The target is the anticodon-binding domain of a protein from Thermoleophilia, annotated as a class I aminoacyl-tRNA synthetase. Its site is a patch of helices and connecting loops, with both charged and hydrophobic side chains. The binder is an antibody Fv, its VH and VL each numbered sequentially.

Target sequence: MDSDAPVRLARAREALAGVEPFDGDHVEAVLRTLPDELGVKGKQVFQPIRVAISGGTVSPGIFESLAALGRDESLARIDAALERAGSSAGATRGDA

Starting binder: VH: EVQLLESGGGLVQPGGSLRLSCAASGFTFSTNAMSWVRQAPGKGLEWVSAITGKKGVTYYADSVKGRFTISRDNSKNTLYLQMNSLRAEDTAVYYCAKEHFLTGPLDFWGQGTLVTVSS VL: DIQMTQSPSSLSASVGDRVTITCRASQSINKSLNWYQQKPGKAPKLLIYAASNLQSGVPSRFSGSGSGTDFTLTISSLQPEDFATYYCQQDLTDPFTFGQGTKVEIK

Folding the sequences together gives this model.
């Protein structure tokens, strides 16, 4: 069971925060390094991002979607997804 | 154009070994996860093994674990499957397939190479 | 392991028919479900990924739906080149298991 999806999403947030210019090509270049950095398959990095920015419904490519949203909105959606993951983990993690 | 070309299949006796190769072109091989999928004659598809890009983290189906070894040479754009301790039930066409970097499905497949394990 | 069960195993249909194939996962896989087409003697070809996303170059008569455990592939108007075997596959967790296949034959 992989409990590290929030950790991978947080790392993507950090990477996206520094992208300049925030367009499809530069966003792609940065995010494509993460699966190797984290030792996972690409889907394990990109699926959490896709869910965060679109709620699981996707029409255009992910890099173009992030670019269309812009940095601030992209990070805000990722932050909301991380907050939900922290709330869900906290709600289910009772200390004995 | 993505191209994947398997080779190394053939007839082998039970207990024998074969090494399959898959030559890749038309995409950034070193960063893409790759899979082997097999299909026994007249049967469905069975995922066999996968390997991630540069770090080369490996995954195996239980049916082949301990007998098969997936590897890659990113400098030659080549994927390998070392098959040891072969059994009759390993008889199949073996496909090399590329995992889509973003979404994970097997979006391009080679033509397959036949492995026959028979006395 | 997550087991994938397709229904039906085979079907006969005429050109122009609407064809529906179902796939059931033994546990929830959210939308981590792919569909492949395979013609005799050929490698499989990706049609649909993430339950409902059409792969580039795939005709719009193909569509996918579902989430959780129950998924459907639909061909809205069957064409001569659509007679093939169709496989679903989950890719939520290793091992990435396939359904047993559904053969679509000419009536």

All the structures and outcomes here are computed, not measured, and each design is judged at its predicted interface. Every mutant is compared with the parent sequence, meaning the best design so far.

## VH position 53

VH Gly53, in CDR-H2, grazes target Asp36. In the model, does Gly53Tyr tighten or loosen the complex?

It loosens it, and the mutant has no reliable pose. There may be too little room for a ring where glycine has only a hydrogen.

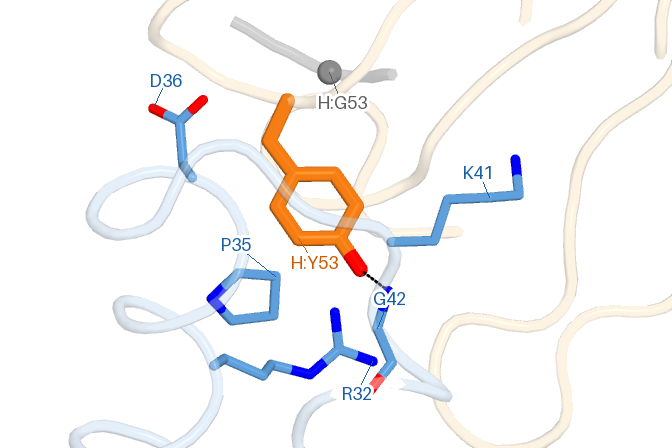
VH Gly53Tyr near target Pro35 and Asp36, with the old side chain gray, the new orange and the target's residues blue. Here and below, any dashes link polar atoms that lie close in one sampled model; the description keeps to bonds found in a majority of the models.

## VH positions 31 and 99

VH Thr31 brushes target Asp36, while VH Glu99 packs against target Lys41 and forms a salt bridge with it. True or false: Thr31Leu with Glu99Ile would favor binding.

False; the pair is predicted to disfavor it, and the pose is uncertain. Isoleucine cannot pair with lysine's charge, a plausible cause, though the replacements are not tested separately.

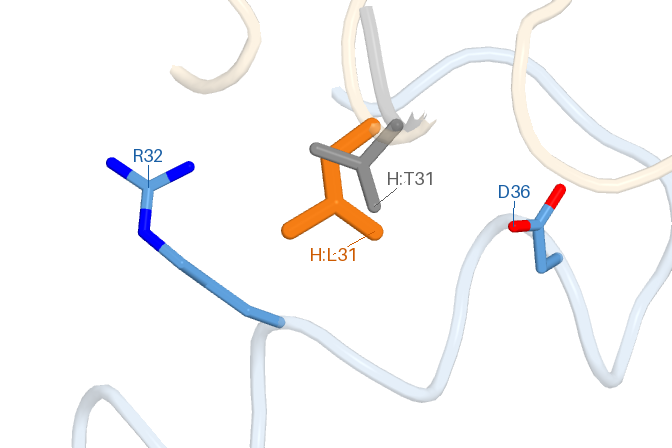
VH Thr31Leu, laid onto the parent's pose, near target Arg32 and Asp36.

## VL position 31

VL Lys31, in CDR-L1, has no consistent contact with the target. Would the Lys31Phe mutant bind more weakly or more strongly?

More strongly, the prediction says, so it becomes the parent sequence. Phe31 makes no lasting contact either, so local contacts do not explain the gain. Elsewhere, VH Leu102 gains a backbone hydrogen bond to target Arg50, and VL Phe96 stops packing against target Lys41. Shedding a positive charge near a site rich in lysine and arginine may help.

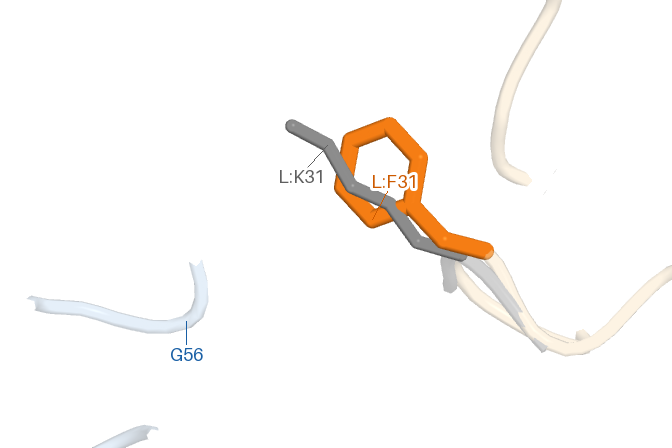
VL Lys31Phe near target Gly56.

## VH position 101 and VL position 92

VH Phe101, in CDR-H3, rests against target Arg32, Pro35 and Phe46, and VL Leu92 just reaches target Lys43. Do Phe101His and Leu92Val together improve the fit?

No, predicted binding worsens sharply, with no dependable pose. Histidine, smaller and more polar, probably suits the proline and phenylalanine surface poorly, but the valine may contribute.

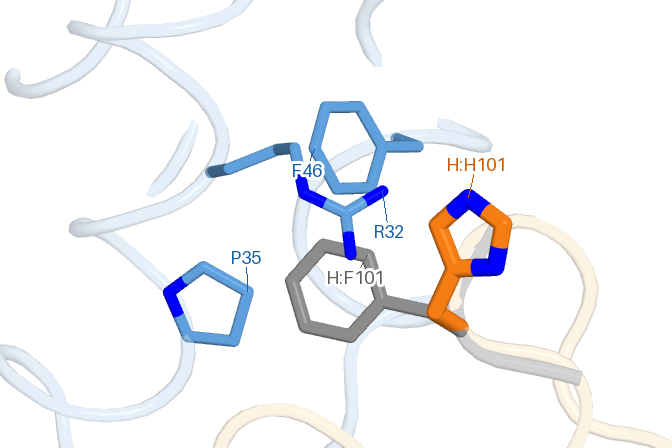
VH Phe101His beside target Arg32, Pro35 and Phe46.

## VH position 53 again

VH Gly53 still skims target Asp36, but the parent sequence now carries VL Phe31. Does Gly53Tyr give better affinity in this background?

No, predicted affinity is much poorer, and again no pose can be trusted. The change in VL apparently does nothing to make room here.

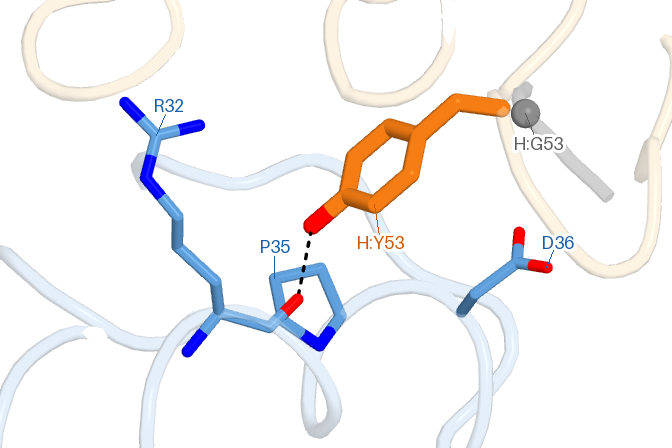
VH Gly53Tyr near target Arg32, Pro35 and Asp36.

## VH position 59

VH Tyr59, in CDR-H2, lies against target Lys41. Does Tyr59His tighten or loosen the modelled complex?

It loosens it, leaving the pose in doubt. Tyrosine's broad ring probably cushions the lysine side chain better than a small imidazole can.

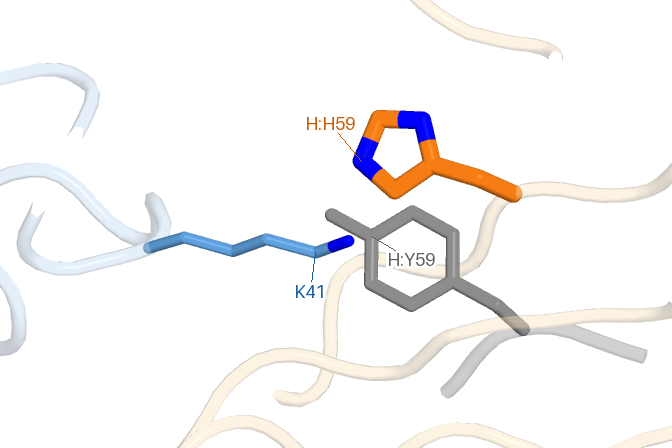
VH Tyr59His beside target Lys41.

## VH position 32

VH Asn32, in CDR-H1, keeps no regular contact with the target. True or false: Asn32Thr would favor binding.

False; the model has it disfavoring binding. Thr32 also stays clear of the target, but VL Asp94 loses its salt bridge to target Lys41 while VL Phe96 regains its packing there. The effect seems indirect, perhaps through loop shape.

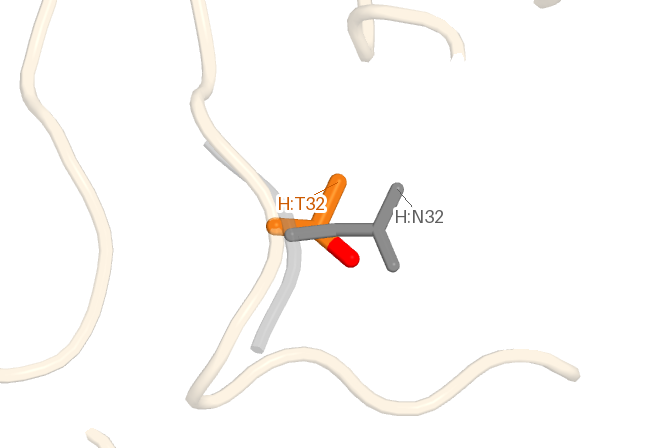
VH Asn32Thr, with no target residue close enough to draw.

## VH position 59 again

Return to VH Tyr59 and its packing against target Lys41. Would the Tyr59Arg mutant bind more weakly or more strongly?

Much more weakly, by prediction, and without a credible pose. Arginine removes the ring and brings a positive charge toward the lysine, which may explain why it fares worse than histidine.

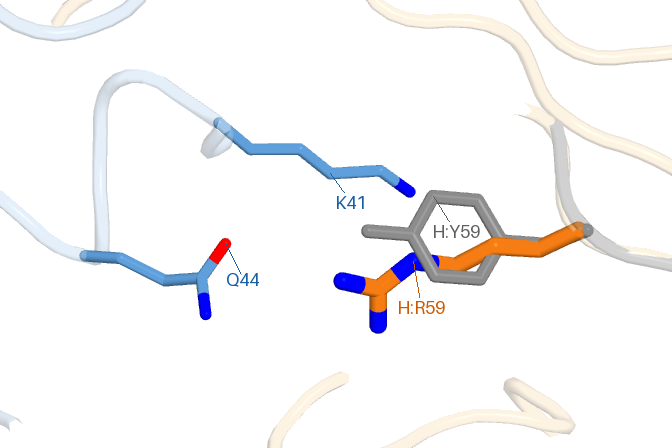
VH Tyr59Arg, laid onto the parent's pose, near target Lys41 and Gln44.

## VH positions 101 and 102

VH Phe101 covers target Arg32, Pro35 and Phe46. VH Leu102 meets target Phe46 and Phe63, and its backbone hydrogen-bonds to target Arg50. Do Phe101Ile and Leu102Asn improve complementarity?

No, modelled binding is far worse, and the pose is unresolved. Losing the ring and placing a polar amide against phenylalanines could each spoil the hydrophobic packing.

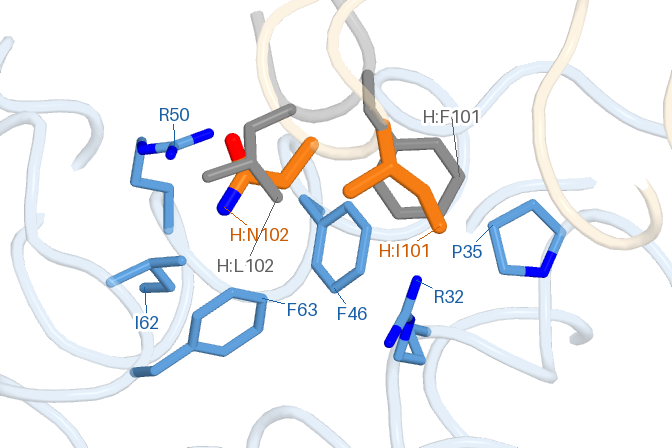
VH Phe101Ile and Leu102Asn near target Pro35, Phe46, Arg50 and Phe63.

## VH positions 55 and 101

VH Lys55 lies along target Asp36 and Glu37, hydrogen-bonding to the latter's backbone, while VH Phe101 sits on target Arg32, Pro35 and Phe46. Does Lys55Leu with Phe101Gly give better affinity?

No, computed affinity falls steeply, and no firm pose emerges. Leucine offers no charge to the acidic residues, and glycine leaves the hydrophobic patch bare; either could be responsible.

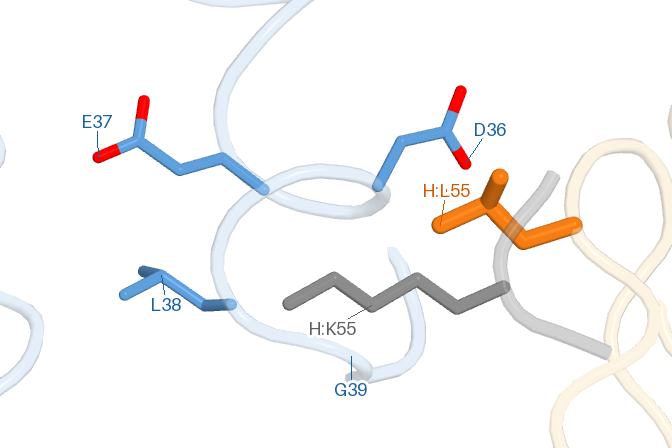
VH Lys55Leu near target Asp36, Glu37 and Gly39.

## VH position 52

VH Thr52 lightly touches target Val40 and Lys41. In the model, does Thr52Ile tighten or loosen the complex?

It loosens it greatly, and the binder cannot be placed with confidence. Isoleucine may crowd the target's loop, or the threonine hydroxyl may help shape CDR-H2.

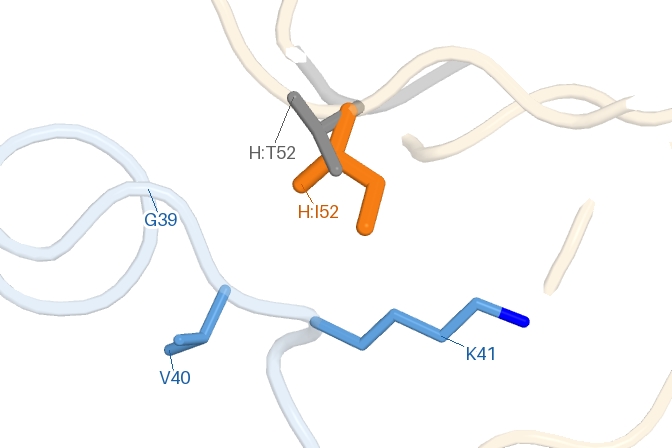
VH Thr52Ile beside target Gly39, Val40 and Lys41.

## Another side chain at VH 53

Consider VH Gly53 again, at the edge of target Asp36. True or false: Gly53His would favor binding.

False; it is predicted to disfavor binding strongly, with no reliable pose. Both rings tried here do poorly, suggesting tight space or a backbone turn that needs glycine.

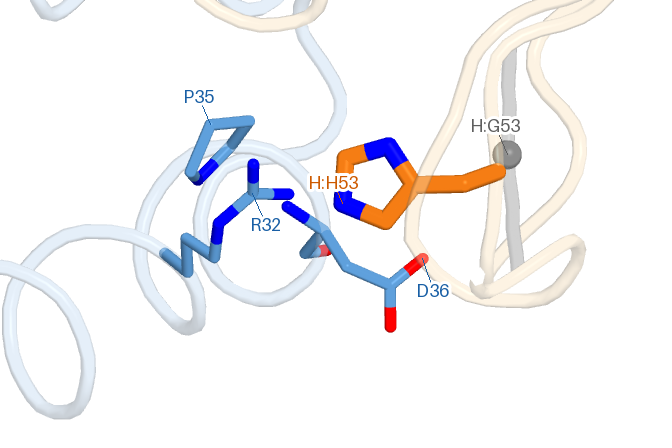
VH Gly53His near target Arg32, Pro35 and Asp36.

## VL position 94

VL Asp94, in CDR-L3, forms a salt bridge with target Lys41. Would the Asp94Trp mutant bind more weakly or more strongly?

Far more weakly, the model suggests, and its pose is uncertain. Tryptophan removes the charge and adds bulk that probably fits badly beside the lysine.

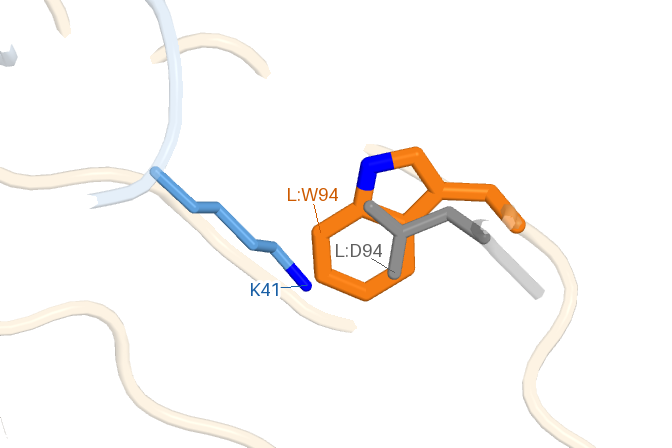
VL Asp94Trp, laid onto the parent's pose, near target Lys41.

## VH position 55 and VL position 94

VH Lys55 contacts target Asp36 and Glu37, and VL Asp94 pairs with target Lys41. Do Lys55Pro and Asp94Asn together improve the fit?

No, predicted binding deteriorates badly, without a convincing pose. Both replacements erase a charge that complements the target, and proline may also distort CDR-H2. Their shares cannot be separated.

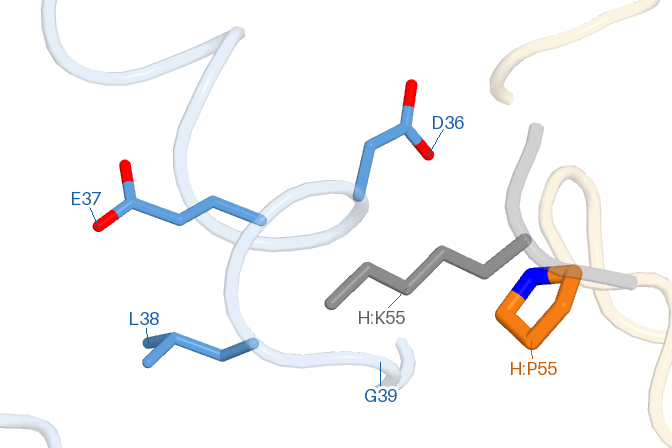
VH Lys55Pro near target Asp36, Glu37 and Gly39.

## VL position 53

VL Asn53, in CDR-L2, makes only glancing contact with target Val58. Does Asn53Leu give better affinity?

No, predicted affinity is about equal, so the parent sequence stays. Leucine does pack against Val58, but this seemingly peripheral contact adds little.

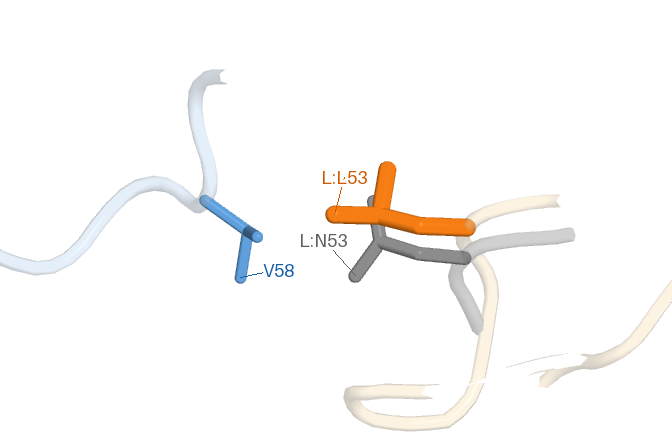
VL Asn53Leu beside target Val58.

## VH position 103

VH Thr103, in CDR-H3, brushes target Lys43 and Arg50. Does Thr103Trp tighten or loosen the modelled complex?

It tightens it, and this mutant becomes the parent sequence. Trp103 packs against target Arg50, Thr57, Ser59 and Pro60, probably filling space that threonine leaves open, with an indole well suited to arginine and proline. VH Lys55 also gains contact with target Gly39. VL Asp94 loses its salt bridge to target Lys41, a cost apparently outweighed.

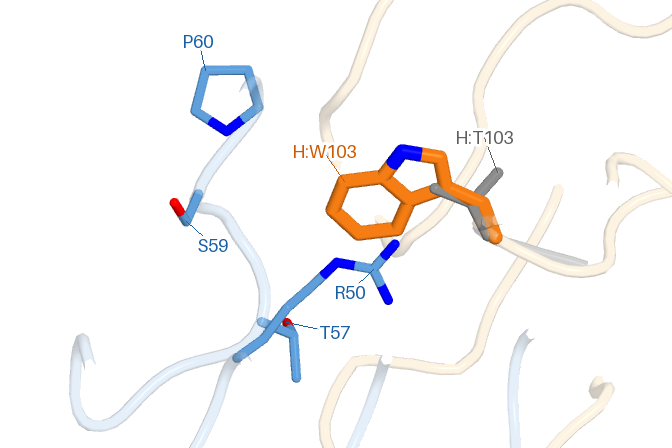
VH Thr103Trp against target Arg50, Thr57, Ser59 and Pro60.

## VL position 91

VL Asp91, in CDR-L3, holds target Lys43 through a salt bridge and a backbone hydrogen bond. True or false: Asp91Gln would favor binding.

False; it is expected to disfavor binding. Gln91 keeps the hydrogen bond but loses the salt bridge, so the charge itself seems to matter.

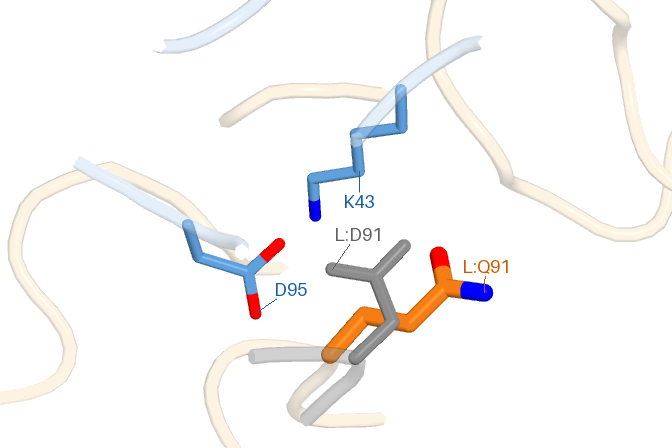
VL Asp91Gln near target Lys43 and Asp95.

## VL positions 32 and 96

VL Ser32 hydrogen-bonds to target Lys43, and VL Phe96 now only grazes target Lys41. Would the mutant with Ser32Asp and Phe96Leu bind more weakly or more strongly?

More strongly, by prediction, and both replacements are kept. Asp32 packs against Lys43 and forms a salt bridge with it, Leu96 has no stable target contact, and VL Asp94 recovers its bridge to Lys41. The added charge pairing is a likely reason, though neither replacement is tested alone.

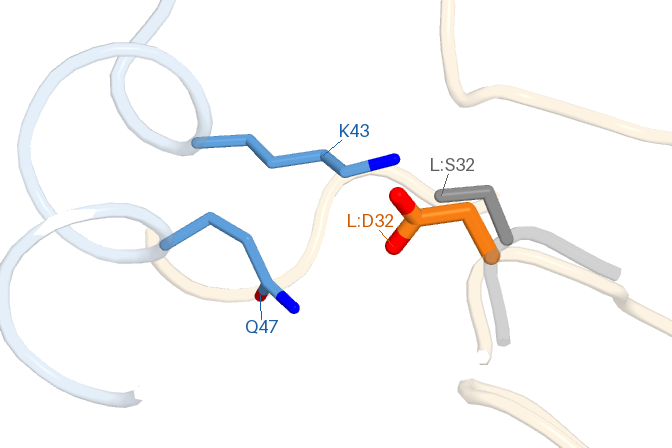
VL Ser32Asp near target Lys43 and Gln47.

## The resulting design

The best design overall carries VH Thr103Trp with VL Lys31Phe, Ser32Asp and Phe96Leu. Its predicted binding is far better than the starting design's, though the modelled interface is only moderately confident.

Final sequence: VH: EVQLLESGGGLVQPGGSLRLSCAASGFTFSTNAMSWVRQAPGKGLEWVSAITGKKGVTYYADSVKGRFTISRDNSKNTLYLQMNSLRAEDTAVYYCAKEHFLWGPLDFWGQGTLVTVSS VL: DIQMTQSPSSLSASVGDRVTITCRASQSINFDLNWYQQKPGKAPKLLIYAASNLQSGVPSRFSGSGSGTDFTLTISSLQPEDFATYYCQQDLTDPLTFGQGTKVEIK

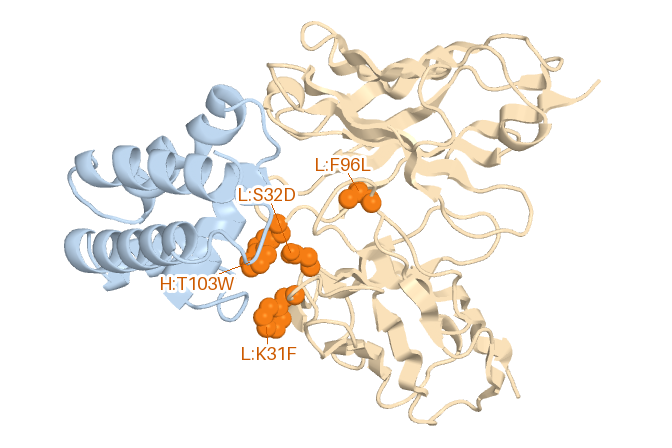
The final complex, with the target pale blue, the binder pale orange and side chains that differ from the start as orange spheres.

So what does this target want from a binder? The predictions favor acidic partners for its lysines: VH Glu99 and VL Asp94 at Lys41, and VL Asp91 and Asp32 at Lys43. Target Lys41 also appears to prefer the ring of VH Tyr59 alongside it.

They favor large hydrophobic side chains in CDR-H3: VH Phe101 on target Pro35 and Phe46, VH Leu102 on Phe46 and Phe63, and VH Trp103 between Arg50 and the loop from Thr57 to Pro60. VL Phe31 also ends up against target Thr57. At the target's acidic Asp36 and Glu37, the favored design keeps VH Lys54 and Lys55.

The models argue against added bulk at VH Thr52 and Gly53, a positive charge at VH 59, and neutralizing the acids that face the lysines. Smaller or more polar residues at VH 101 and 102 also look unfavorable, although that evidence comes only from paired replacements.